# A nanobody on the helical face of a DnaA N-terminal domain

The surface covered by this nanobody was a mostly helical face of a DnaA N-terminal domain-containing protein from Heyndrickxia, with aromatic side chains in the middle and charged ones along the edge. All structures and binding outcomes described here were computed, and none was measured in a laboratory.

Target sequence: MENDALWQEVMEELKLSIEPNALKTWFKHARIHRIDKSEMVIYATNEFAADWMRKHFLQDVKSAVKKVLPTIDKVKISYEENSQEQKGV

Starting nanobody: QVQLQESGGGLVQAGGSLRLSCAASGRTSSLNAMGWFRQAPGKEREFVAAVMWEGGKTYYADSVKGRFTISRDNAKNTVFLQMNSLKPEDTAVYYCAGYGLDPGGKYNNDLFYWGKGTQVTVSS

Residues are numbered sequentially along each chain, without an antibody numbering scheme. At the start, the target's F48 lay against the binder's A33, F47, A50, M52, Y59 and Y99. The binder's CDR2 loop met the target's charged E47, D51 and K55, while CDR3 stretched across W26, W52, H56 and F57. Each candidate carried replacements in the binder and was compared with the parent sequence, meaning the best design up to that point.

## CDR2 and the charged edge

With Y59F, the complex was predicted to form far less readily. The binder's Y59 had packed against the target's E47, F48 and D51 and hydrogen-bonded to D51. Phenylalanine kept the packing but lacked the hydroxyl for that bond. The pose shifted and the binder's E54 lost its salt bridge to the target's K55, suggesting that the hydroxyl helped hold CDR2 in place.

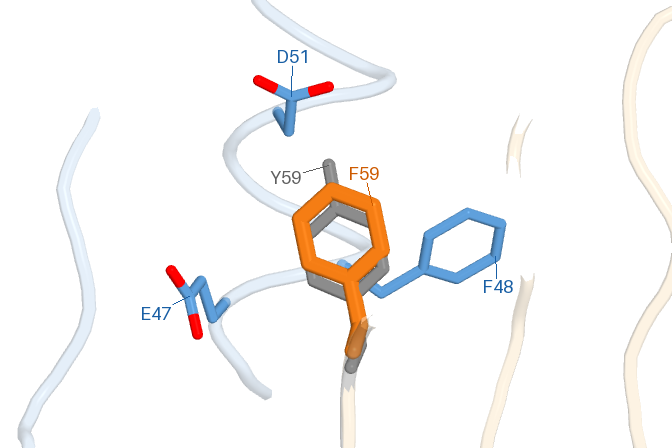
Y59F beside the target's E47, F48 and D51, with the old side chain gray, the new one orange and target residues blue. The close-ups each come from a single predicted structure, whose polar contacts are dashed; the description keeps to bonds found in a majority of the models.

E54Y pushed predicted binding downward. Tyrosine still rested against the target's K55, but a neutral ring could not reproduce glutamate's salt bridge, which probably explained the loss. The binder's L101 also lost contact with the target's W52.

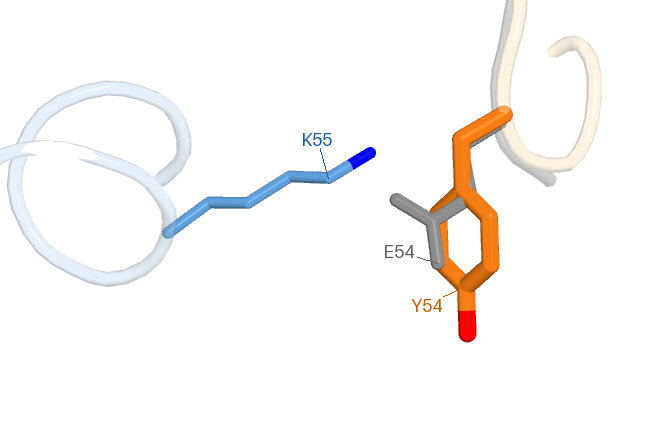
E54Y with the target's K55.

## The CDR loops around the aromatic patch

The candidate G100R+Y107I was a weaker binder in the model. Arginine at CDR3 position 100 only grazed the target's W52, as glycine had, while isoleucine at 107 traded tyrosine's contact with the target's S17 for A22 and F57. New hydrophobic contacts did not ensure a gain, and neither replacement could be blamed alone.

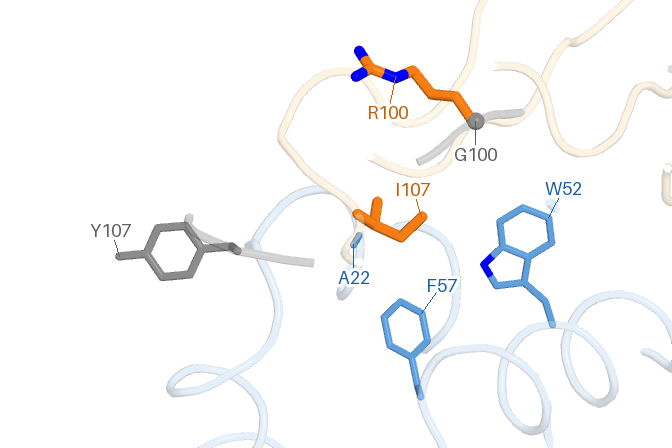
G100R+Y107I near the target's A22, W52 and F57, with the old binder laid onto the new pose.

Given Y107R, the candidate was expected to roughly equal the parent sequence, which was retained. Arginine merely brushed the target's S17, where tyrosine had packed, so that packing seemed dispensable, at least with another long side chain in place.

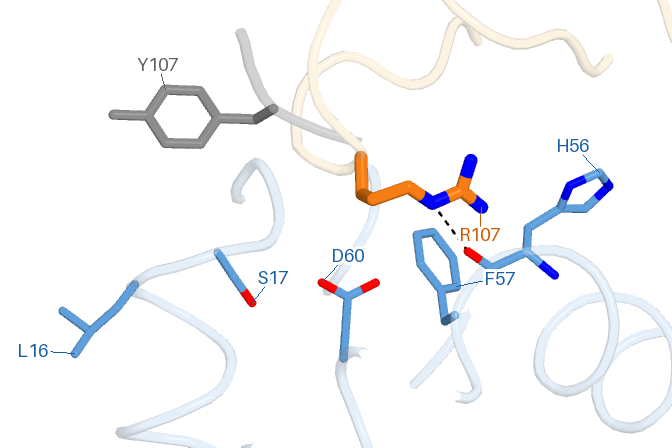
Y107R among the target's L16, S17, H56, F57 and D60.

Judged against the parent sequence, A50P+E54D conferred greatly diminished predicted binding. The model found no reliable pose, so new contacts could not be read. The binder's A50 had touched the target's F48, and E54 had paired with K55. Proline may have distorted the strand, or the shorter aspartate may have reached the lysine poorly.

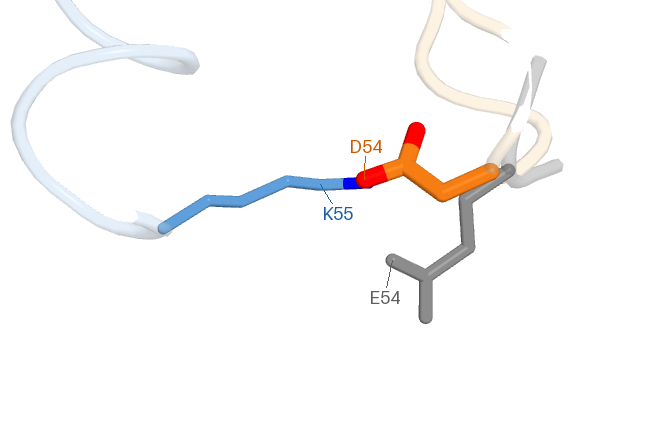
E54D near the target's K55, with the candidate laid onto the earlier design's pose.

The model suggested that G100F hindered recognition of the target. Glycine had lain just within reach of the target's W52, but phenylalanine found no consistent partner. The pose moved, giving the binder's N32 a hydrogen bond to the target's H56 while breaking the salt bridge to K55. The bulky ring may have disturbed the loop without supplying any packing.

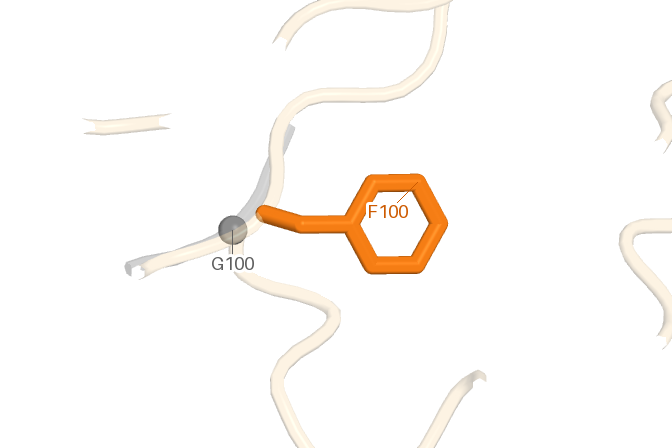
G100F, with no target residue close enough to be drawn.

When the binder carried N32D, the complex was predicted to form less readily. This CDR1 residue kept its packing on the target's W52 and added a hydrogen bond to H56, so the contacts did not explain the decline. One possibility was the cost of stripping water from a charge beside an aromatic ring.

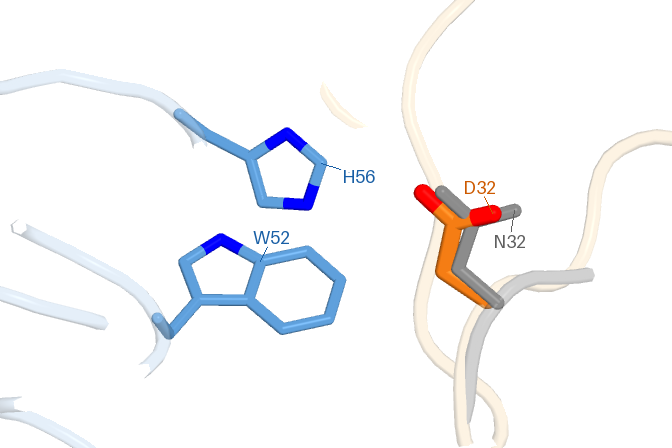
N32D with the target's W52 and H56.

Y107N moved computed binding downward. Asparagine gave up tyrosine's contact with the target's S17 and only skimmed D60. Since arginine had been tolerated here, side-chain length may have mattered more than aromatic character.

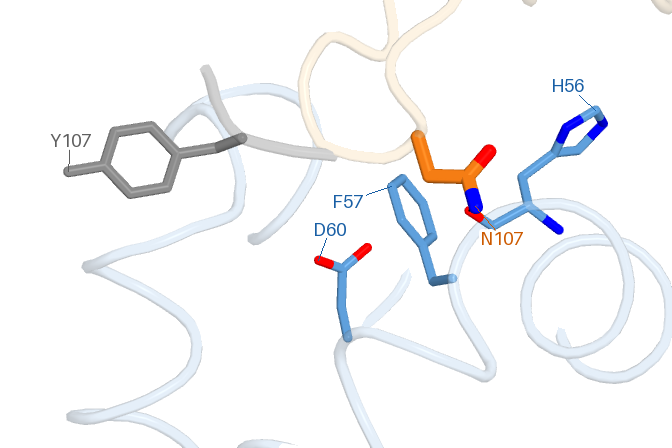
Y107N near the target's H56, F57 and D60, with the old binder laid onto the new pose.

The Y59M candidate was predicted to be a far weaker binder, and no dependable pose emerged. Methionine offered neither the ring that had lain across the target's E47, F48 and D51 nor the hydroxyl that had bonded to D51. Together with Y59F, this implied that hydrophobic bulk alone was insufficient here.

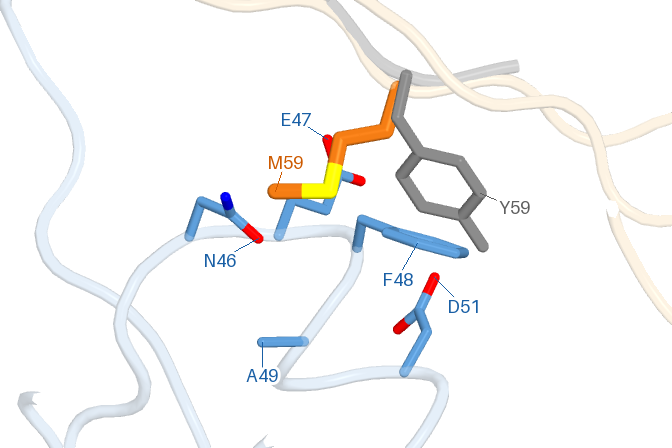
Y59M beside the target's N46, E47, F48, A49 and D51, with the candidate laid onto the earlier design's pose.

## CDR3 across the patch and its rim

Given L101W, the candidate was expected to surpass the parent sequence. Leucine had packed against the target's W52 and H56. In a shifted pose, tryptophan kept both, reached F57 and hydrogen-bonded to H56. Its broad ring, which also carries a hydrogen-bond donor, appeared well suited to this aromatic surface. L101W was carried forward as the new parent sequence.

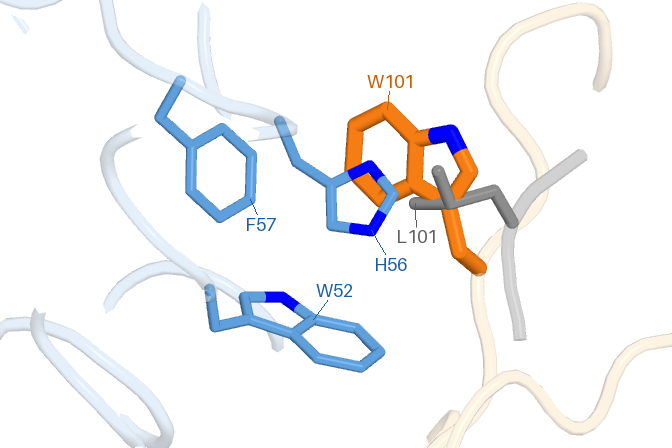
L101W against the target's W52, H56 and F57.

Relative to that parent sequence, N108S+N109S diminished predicted binding. Neither asparagine had held a persistent target contact in the parent's pose. The serines made only glancing ones, 108 with the target's A22 and F57 and 109 with E19. These contacts offered little explanation, though the loop's own shape may have changed.

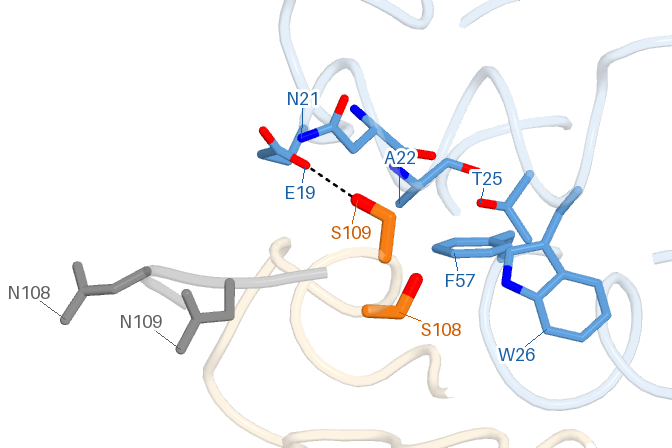
N108S+N109S near the target's E19, N21, A22, T25, W26 and F57, with the old binder laid onto the new pose.

The model indicated that A50F+W101P severely hindered recognition, leaving no trustworthy pose. Phenylalanine may have crowded the target's F48 where alanine had fitted, while proline removed the ring that had covered W52, H56 and F57 and constrained the backbone. Either change could have been responsible.

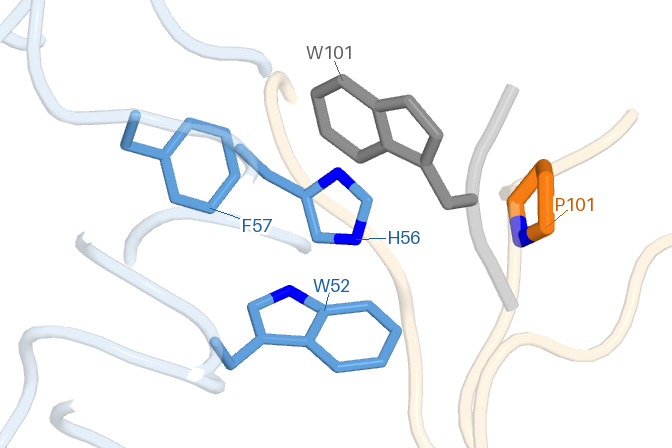
W101P near the target's W52, H56 and F57, with the candidate laid onto the earlier design's pose.

With Y99R, the complex was expected to form much less readily, and the binder could not be placed with confidence. Its Y99 had nestled among the target's W26, F48 and W52. A flexible, charged side chain was probably a poor substitute for a flat ring in that largely nonpolar setting.

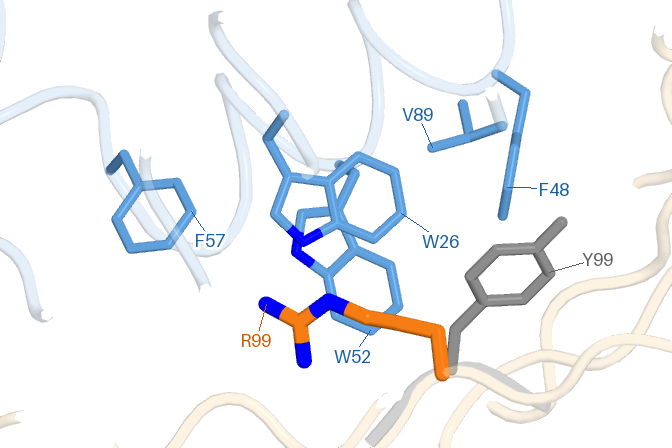
Y99R among the target's W26, F48, W52, F57 and V89, with the candidate laid onto the earlier design's pose.

W101N drove modelled binding downward. Asparagine still touched the target's H56 but lost the hydrogen bond to it, along with the packing on W52 and F57. Contacts gained elsewhere, including the binder's F37 with the target's G88 and V89, did not compensate. As the comparison with leucine had suggested, this position seemed to reward a broad ring.

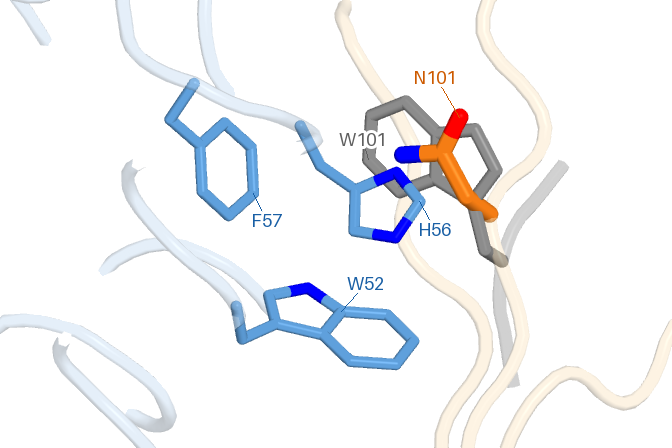
W101N with the target's W52, H56 and F57.

The Y99I candidate was a far weaker binder by prediction. Isoleucine touched the same target residues as tyrosine, W26, F48 and W52, but the pose shifted and the binder's W101 lost its packing on W52 and its bond to H56. A new salt bridge from the binder's E44 to the target's K28 did not rescue it. With both arginine and isoleucine faring badly, tyrosine's shape probably mattered for seating the loop.

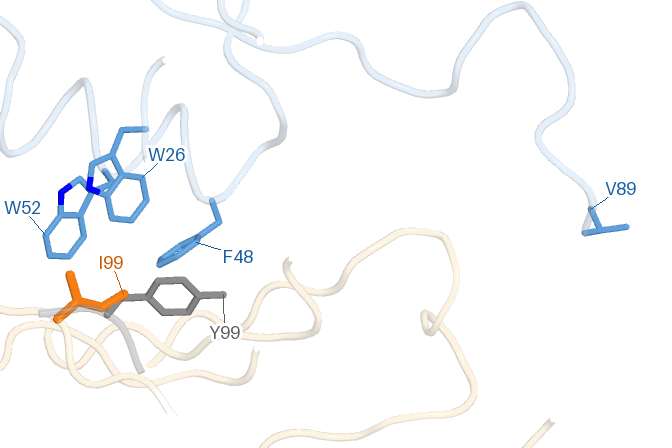
Y99I among the target's W26, F48, W52 and V89.

Given N108S alone, the candidate was expected to roughly match the parent sequence, and it was not adopted. Serine lightly touched the target's A22, where asparagine had no stable partner. The earlier loss with N108S+N109S therefore probably came from N109S or from the combination.

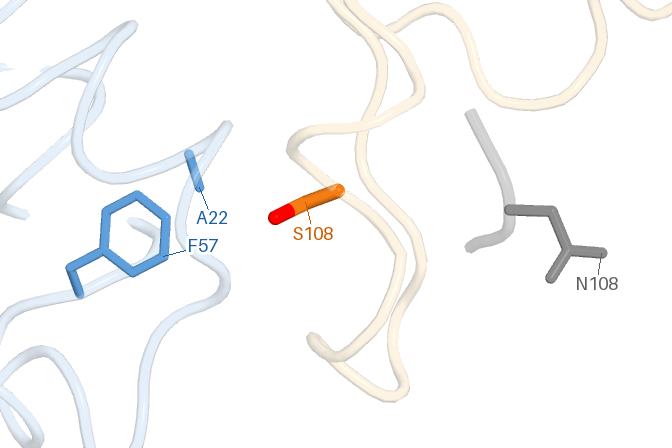
N108S near the target's A22 and F57, with the old binder laid onto the new pose.

Judged against the parent sequence, G100S+D110T conferred improved predicted binding, and both replacements were kept. Serine, like glycine, only grazed the target's W52. The binder's D110 had scarcely reached the target's N21 in this parent, whereas threonine packed against and hydrogen-bonded to both W26 and W52. Its hydroxyl and methyl plausibly suited tryptophans better than a carboxylate did, though neither replacement was tested alone.

The neighbouring contacts changed too. The binder's Y107 settled against the target's L16 and S17, and N108 formed a backbone-to-backbone hydrogen bond with S17, while W101 gave up its contact with F57 and its bond to H56.

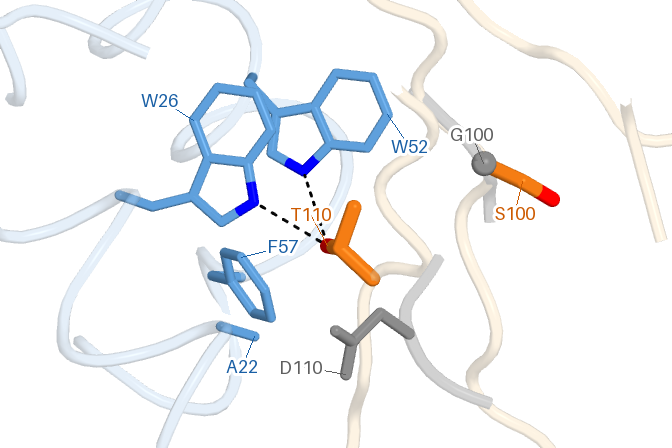
G100S+D110T near the target's A22, W26, W52 and F57, with the old binder laid onto the new pose.

## The whole interface

The best design overall carried G100S+L101W+D110T, all in CDR3. It was predicted to bind far better than the starting nanobody, with a confidently modelled interface.

Final nanobody: QVQLQESGGGLVQAGGSLRLSCAASGRTSSLNAMGWFRQAPGKEREFVAAVMWEGGKTYYADSVKGRFTISRDNAKNTVFLQMNSLKPEDTAVYYCAGYSWDPGGKYNNTLFYWGKGTQVTVSS

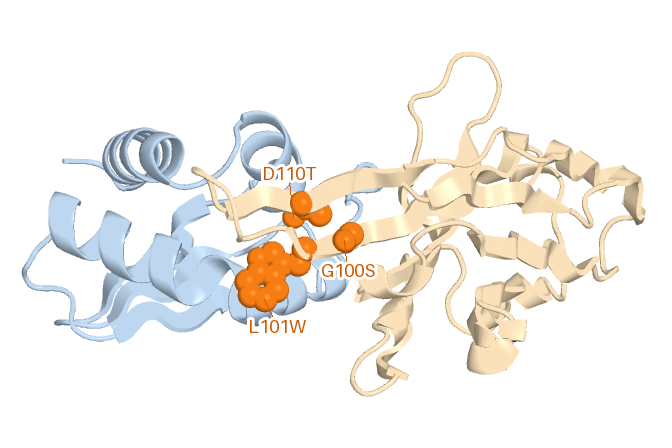
The final complex, with the target pale blue, the binder pale orange and the side chains that differ from the start shown as orange spheres.

The predictions favored a binder that covered the target's W26, F48, W52 and H56 with well-fitted rings: tyrosine at binder position 99 and tryptophan at 101. At the charged edge, they favored tyrosine at 59, with its hydroxyl on the target's D51, and glutamate at 54 opposite K55. The binder's K57, never varied, supplied salt bridges to the target's E47 and D51.

Around that core, the model preferred small serine at binder position 100 together with neutral, polar threonine at 110, and it accepted a long side chain at 107. Alanine at 50 and asparagine at 109 were safest left alone, although both were changed only in pairs. The changes to avoid, by these predictions, were removing the hydroxyl at 59, the acid at 54 or the rings at 99 and 101, and introducing bulk at 100 or a negative charge at 32.